# Recognition of ribosomal protein eS24 by a helical minibinder

The target is eS24, a protein of the small ribosomal subunit, from Thermoprotei. The binder is a helical miniprotein of 72 residues. Every structure and outcome here is computed, and none comes from a binding measurement.

Target sequence: MGKNVQVGEFAGEVVEEKYNPLIRRREVVLRIGHVGKGTISRGLVRAELARLYNVSVEHVYVKKIETEYGMGVSVVKAHIYDSPDRARYFEPEYIVKRNEEALQKLQQAQGG

Starting design: SKLMKKRFLKEVDKLLDEVDEDMDSDEFLDRYMEIVKKFLKLGGISMSFAEEELFKAHDKYREKKEKLKANQ

Predicted complex (target, then binder):
């Protein structure tokens, strides 16, 4: 029984949440239902996780989104760090860039 | 203890030897954390010692990945 959450228009559930005290990051796994609603935006997930955990987006990195074909469910893995500096140190550069670009695309689509 | 710190560092060195083109940062950090959990449970190292060693180990991981990349 996970915590129920809303990610944009999508209903989801936090199915795993653990804190790594050495790295000082929260490691979360979400299951998000999107039957008939298309693909899940990485930028939207990043922004909604930042809102859910009451941090700025610089703390949050979406690692992967795996869609179960024919199921209408996606599994999202993300890291939420205690500080942006820790995130920048431990997260690979390609993950940092991917998350920044995804957010920019979201903001452009929303007129931002 | 000094003996447990030495044994801990030996296991970290083994992990570093196992780093290849396929081991990404998250896998490395997960395996490092498993080593830390083992030795914290035994009472032989502290969290602060493990944190200091984490930065050294992660730097060595990155160096090895850069060398592996350069050999392509």
């Amino acid at each position: 029984m996970g915590k129920n959450v809303q990610v944009g228009e999508f209903a989801g559930e936090v199915v795993e949440e653990k804190y790594n005290p050495l790295i000082r990051r929260r490691e979360v796994v979400l299951r998000i239902g999107h039957v008939g609603k298309g693909t899940i935006s990485r930028g939207l997930v990043r922004a909604e996780l930042a809102r859910l955990y009451n941090v700025s987006v610089e703390h949050v990195y979406v690692k992967k989104i795996e869609t179960e074909y024919g199921m209408g469910v996606s599994v999202v893995k993300a890291h939420i760090y205690d500080s942006p500096d820790r995130a920048r140190y431990f997260e690979p550069e390609y993950i940092v860039k991917r998350n920044e670009e995804a957010l920019q695309k979201l903001q452009q689509a929303q007129g931002g | 203890s000094k003996l447990m710190k030495k044994r801990f560092l030996k296991e970290v060195d083994k992990l570093l030897d196992e780093v290849d083109e396929d081991m990404d940062s998250d896998e490395f950090l997960d395996r490092y954390m498993e080593i830390v959990k083992k030795f914290l449970k035994l009472g032989g190292i502290s969290m602060s010692f493990a944190e200091e060693e984490l930065f050294k180990a992660h730097d060595k991981y990155r160096e090895k990945k850069e060398k592996l990349k350069a050999n392509q």

The starting design meets the target with its second and third helices. Binder residues Tyr32, Met33, Val36, Met47 and Leu54 gather around Leu22, in a target loop, while the binder's Leu29 lies against target Ile23 and Phe90. Phe55 and His58 of the binder cover the target's aromatic pair, Tyr89 and Phe90, and binder Asp59 and Arg62 hydrogen-bond to Tyr89. Salt bridges join binder Asp26 to target Arg25 and Lys63, and binder Glu51 to target Arg24 and Arg86.

All changes are in the binder. Each variant is made from, and compared with, the current lead, meaning the best design so far.

## 1. M33Y/K41A/D59L/R62E

The changes M33Y/K41A/D59L/R62E bring a predicted gain over the starting design. Tyr33 keeps methionine's contacts with target Pro21 and Leu22 and also reaches Asn20. Leu59 and Glu62 give up hydrogen bonds to the target's Tyr89, while position 41 has no lasting contact before or after. The broader reach of the ring may outweigh the lost bonds, though no change is tested alone. This variant becomes the current lead.

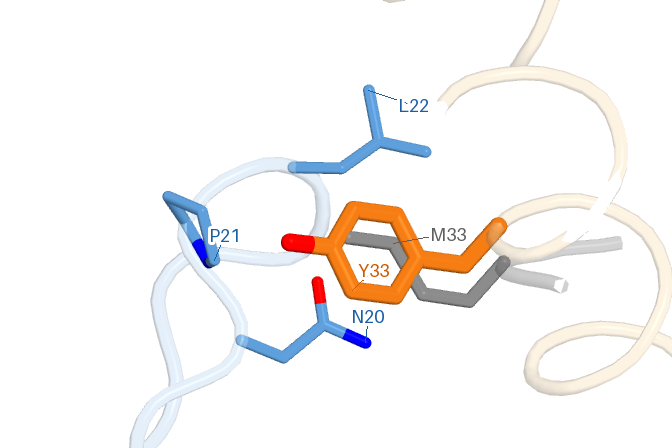
M33Y beside target Asn20, Pro21 and Leu22, with the old side chain in gray, the new one in orange and target residues in blue. In every panel, a dashed line is a polar contact in that particular model; the text goes by what most predictions agree on, which may be fewer bonds.

## 2. L29P/D30S/Y32Q/L59R

With L29P/D30S/Y32Q/L59R comes a large predicted loss. Pro29 still touches target Ile23 but no longer Phe90, and the binder's Asp26 loses its salt bridge to target Arg25. Ser30 removes a negative charge near target Glu27, Gln32 stays on target Leu22, and Arg59 finds no steady partner. Proline, which lacks the amide hydrogen a helix needs, is a plausible cause.

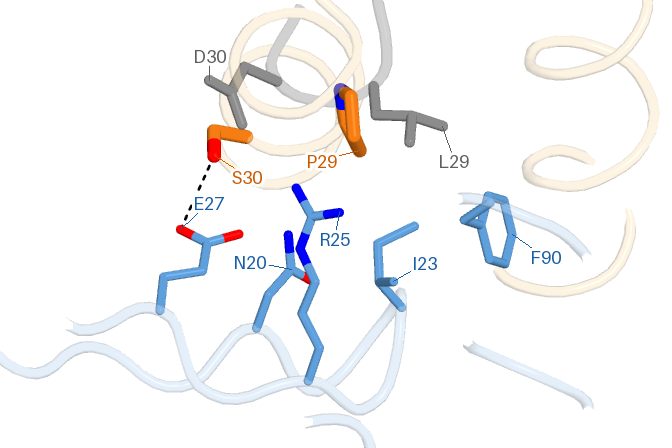
L29P and D30S with target Asn20, Ile23, Arg25, Glu27 and Phe90.

## 3. S25D/Y33E/K37Q/E62R

S25D/Y33E/K37Q/E62R produces a predicted loss. Glu33 trades packing on the target loop for a salt bridge to its Lys18 and a hydrogen bond to its Asn20. Arg62 bonds to the backbone of target Tyr89 and Phe90, Asp25 settles against target Pro92, and Gln37 stays out of the interface. Polar groups must shed water to pair, so the new bonds may not repay the lost packing.

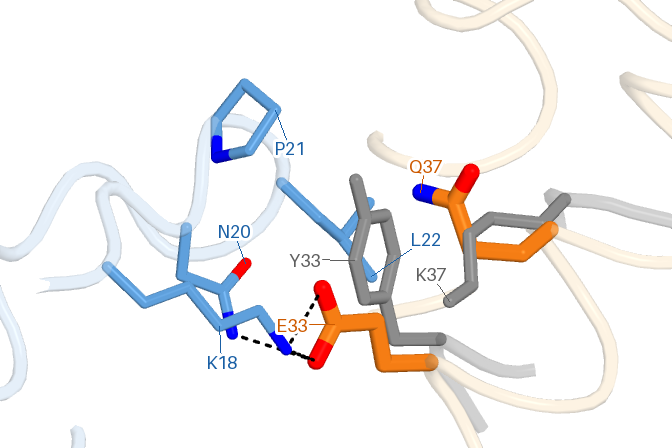
Y33E and K37Q, shown with target Lys18, Asn20, Pro21 and Leu22.

## 4. M4L/S25D/F55I/H58F

For M4L/S25D/F55I/H58F, the predicted loss is large. Phe55 lay against both Tyr89 and Phe90 of the target, whereas the shorter, branched Ile55 reaches only Tyr89. Phe58 keeps histidine's partners, Asp25 rests on target Pro92, and Leu4 makes no steady contact. Reduced cover of Phe90 is one possible explanation.

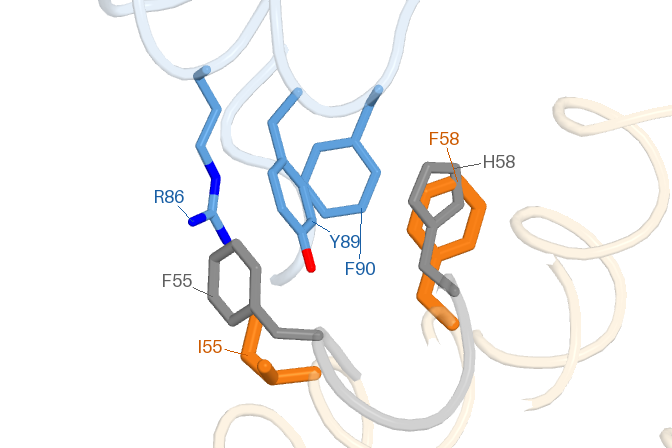
F55I and H58F near target Arg86, Tyr89 and Phe90.

## 5. H58F

On its own, H58F yields a predicted gain and is carried into the current lead. Both side chains lie against target Tyr89 and Phe90, so the difference probably lies in the character of the contact: phenylalanine offers a larger ring with no polar nitrogens to bury. The loss in variant 4 therefore appears to arise from one or more of the accompanying changes.

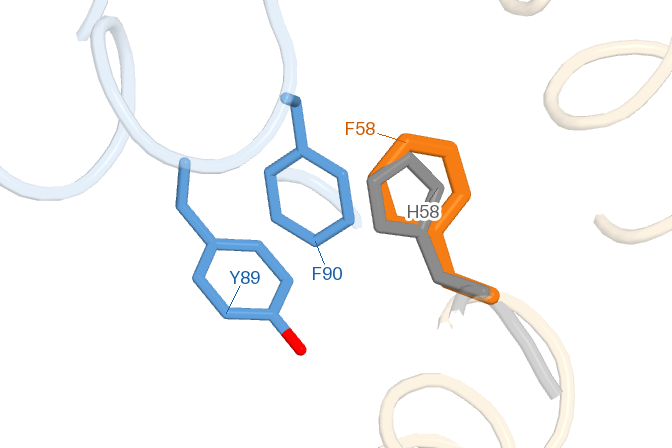
H58F against target Tyr89 and Phe90.

## 6. D26K/L29Y/D30K/Y32T

A large predicted loss follows D26K/L29Y/D30K/Y32T. The binder cannot be placed reliably on the target, so only the old contacts offer clues. Asp26 paired with target Arg25 and Lys63, which would be expected to repel a lysine. The changes at binder positions 29 and 32 may also disturb packing around target Leu22, Ile23 and Phe90.

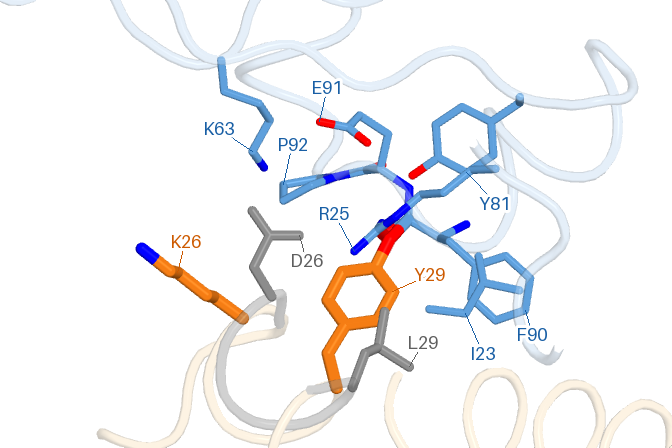
D26K and L29Y with target residues including Ile23, Arg25, Lys63 and Phe90.

## 7. D26N/Y33M/F55W/F58V

D26N/Y33M/F55W/F58V leads to a large predicted loss, and the modelled complex is too uncertain to show new contacts. Asparagine resembles Asp26 in shape but lacks the charge behind its salt bridges. Both binder phenylalanines on the target's aromatic pair are also replaced, one by a bulkier residue and one by a smaller, and Tyr33 reverts to methionine. Any of these could contribute.

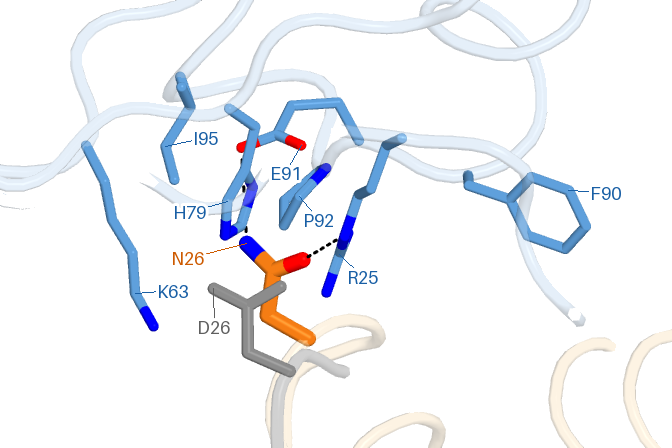
D26N among target residues including Arg25, Lys63, His79 and Glu91.

## 8. S25W/V36F/A50F/E51Q

The combination S25W/V36F/A50F/E51Q gives a large predicted loss, with no dependable binding arrangement. Gln51 cannot reproduce the salt bridges to target Arg24 and Arg86. Binder Val36 packed against target Leu22 and Ala50 grazed it, so two phenylalanines may crowd that leucine. Trp25 adds further bulk where serine only brushed the target.

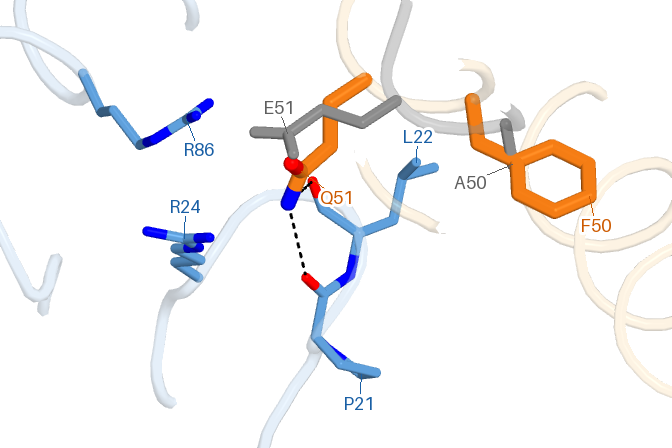
E51Q and A50F with target Pro21, Leu22, Arg24 and Arg86.

## 9. Y33T/L59D/E62K/L68I

Y33T/L59D/E62K/L68I delivers a predicted gain, and all four changes enter the current lead. Thr33 replaces tyrosine's packing with a hydrogen bond to target Asn20. Around the target's Tyr89, Asp59 restores a hydrogen bond of the starting design, Lys62 lies along the residue and bonds to its backbone, and the backbone of binder Phe55 regains its own bond. Ile68 has no steady contact. The renewed network at Tyr89 is a reasonable explanation, although its share is not isolated.

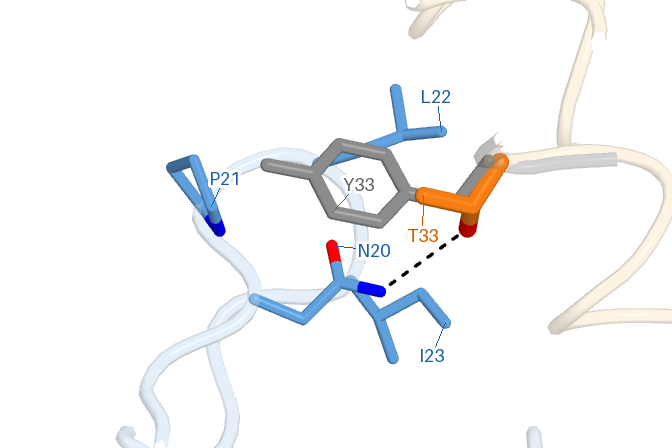
Y33T beside target Asn20, Pro21, Leu22 and Ile23.

## 10. S25A/A50Y/F55I/F58H

Making S25A/A50Y/F55I/F58H results in a large predicted loss. Ile55 again fails to reach target Phe90, His58 undoes the change favored in variant 5, and binder Glu51 loses its bridge to target Arg86. Ala25 touches target Pro92, while Tyr50 only skims target Leu22. Poorer packing on the aromatic pair probably accounts for part of the effect.

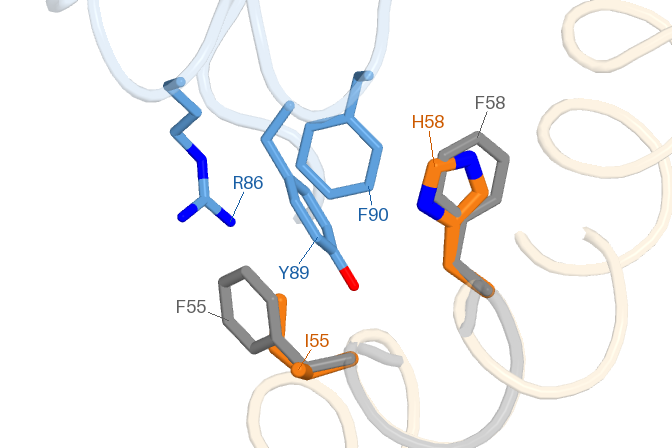
F55I and F58H near target Arg86, Tyr89 and Phe90.

## 11. T33E

The single change T33E shows a predicted loss. Glutamate keeps the hydrogen bond to target Asn20, and binder Asp30 no longer sits close to the like charge of target Glu27, so the contacts do not explain the result. A long, charged side chain may be costlier to hold beside this largely nonpolar loop, which would also fit variant 3.

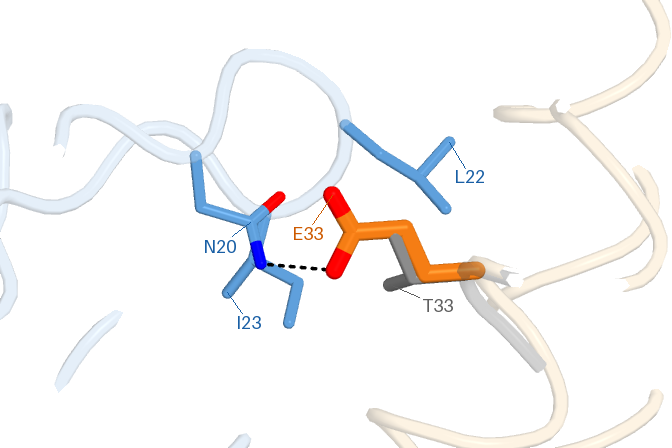
T33E with target Asn20, Leu22 and Ile23.

## 12. L29Q/E51Q/F55W/K62F

L29Q/E51Q/F55W/K62F incurs a large predicted loss. Gln29 exchanges nonpolar packing for hydrogen bonds to target Arg25 and the Phe90 backbone. Gln51 gives up its salt bridges and turns to target Pro21 and Leu22. Trp55 extends to target Arg86, while Phe62 stays on target Tyr89 without bonding to its backbone. Elsewhere, binder Asp26 loses its bridge to target Arg25, and Thr33 its bond to target Asn20. The various new contacts apparently cannot replace the charge pairs and leucine packing.

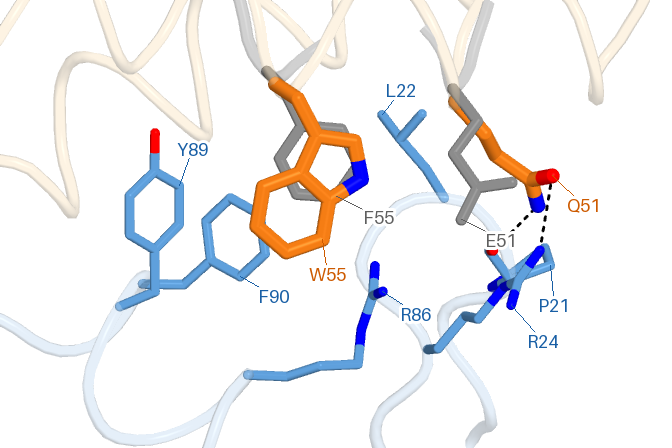
F55W and E51Q with target Pro21, Leu22, Arg24, Arg86, Tyr89 and Phe90.

## 13. D26W/L29D/M47S/E51Q

The outcome of D26W/L29D/M47S/E51Q is a large predicted loss, and the binder's position becomes uncertain. Both acidic anchors disappear together. Asp29 also puts a charge where leucine met target Ile23 and Phe90, and Ser47 shortens a side chain that reached target Leu22. Charge pairing and nonpolar packing probably both suffer.

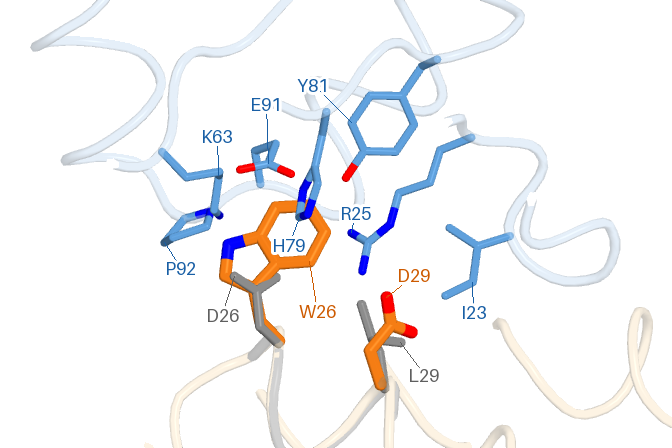
D26W and L29D, with the variant laid onto the earlier design's pose, near target residues including Ile23, Arg25 and Lys63.

## 14. F58L

F58L alone causes a large predicted loss. Leu58 still touches target Tyr89 and Phe90, so the identity of its partners cannot account for the difference. Hydrophobicity alone seems insufficient here: a branched aliphatic group probably fits the two rings less well than a flat aromatic one.

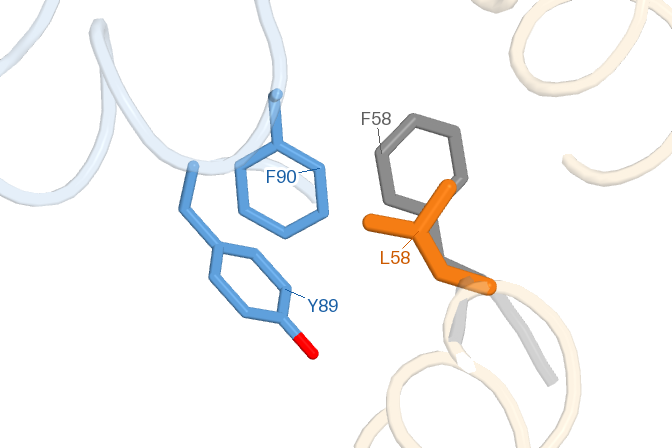
F58L against target Tyr89 and Phe90.

## 15. S25V/L54A/F55D/F58I

With S25V/L54A/F55D/F58I, the design takes a large predicted loss. Ala54 no longer spans target Leu22 and Phe90. Asp55 leaves Phe90 and forms a salt bridge with target Arg86, but binder Glu51 loses its own bridge to that arginine. Ile58 stays on the aromatic pair, and Val25 meets target Pro92. The thinning of the third helix's nonpolar face is the likely cause.

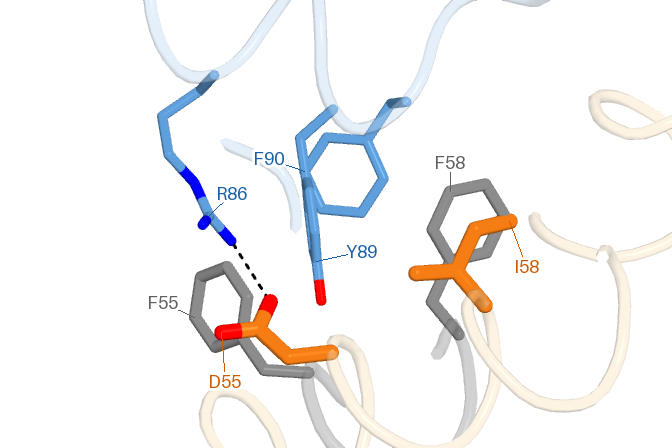
F55D and F58I near target Arg86, Tyr89 and Phe90.

## 16. K62R

K62R leaves the prediction essentially unchanged, and the current lead keeps its lysine. Arginine preserves the hydrogen bond to the backbone of target Tyr89, though it no longer packs against that residue. Either long, positively charged donor seems to serve.

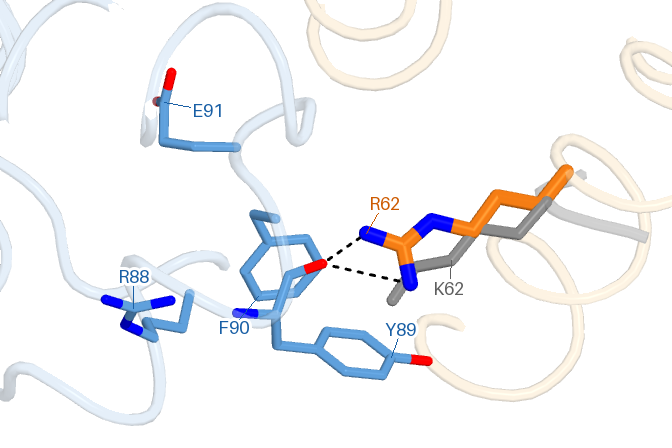
K62R with target Arg88, Tyr89, Phe90 and Glu91.

## 17. F58M

F58M registers a predicted loss, smaller than that of F58L. Like phenylalanine, Met58 contacts target Tyr89 and Phe90. Its flexible chain and polarizable sulfur may adapt to the rings better than leucine does, without equalling a phenyl group.

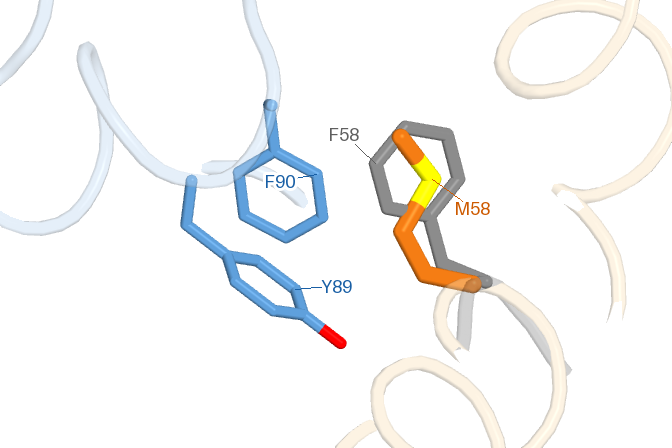
F58M against target Tyr89 and Phe90.

## The resulting design

The best design overall is variant 9, which builds on variants 1 and 5. It shows a large predicted gain over the start, and its interface is modelled with confidence. The net changes are M33T/K41A/H58F/R62K/L68I, since position 59 returns to aspartate.

Final design: SKLMKKRFLKEVDKLLDEVDEDMDSDEFLDRYTEIVKKFLALGGISMSFAEEELFKAFDKYKEKKEKIKANQ

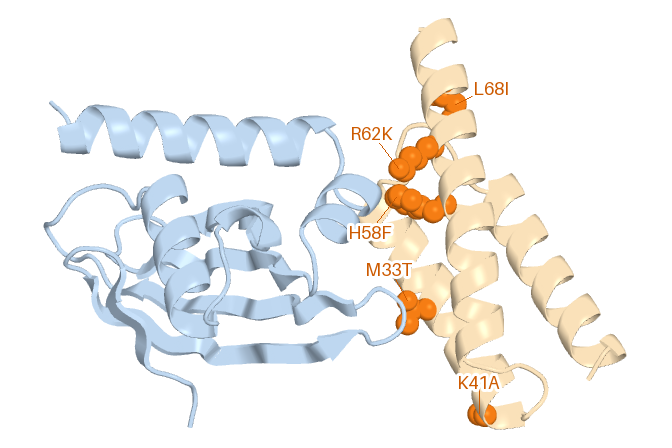
The whole final complex, with the target in pale blue, the binder in pale orange and side chains that differ from the start as orange spheres.

## What eS24 asks of a binder

The predictions favor a nonpolar face covering two target features, the Leu22 and Ile23 loop and the Tyr89 and Phe90 pair. The clearest preference is at binder position 58, where phenylalanine outperforms histidine, methionine and leucine in single changes. Leu29, Leu54 and Phe55 complete the cover of Phe90, while Tyr32, Val36 and Met47 surround Leu22. Support for these binder residues is less direct, because they are replaced only in combinations.

The favored designs also keep acids at binder positions 26 and 51, the first facing target Arg25 and Lys63, the second Arg24 and Arg86. The best one adds hydrogen bonds from Thr33 to target Asn20, and from Asp59 and Lys62 to target Tyr89, with arginine about as good at 62.

The predictions disfavor glutamate at 33 and aliphatic replacements for Phe58. With less certainty about individual causes, they also argue against removing either acidic anchor, putting proline or a polar residue at 29, shrinking 54 or 55, and adding large rings at 36 or 50. Throughout these variants, new polar contacts do not make up for lost packing on the target's Phe90.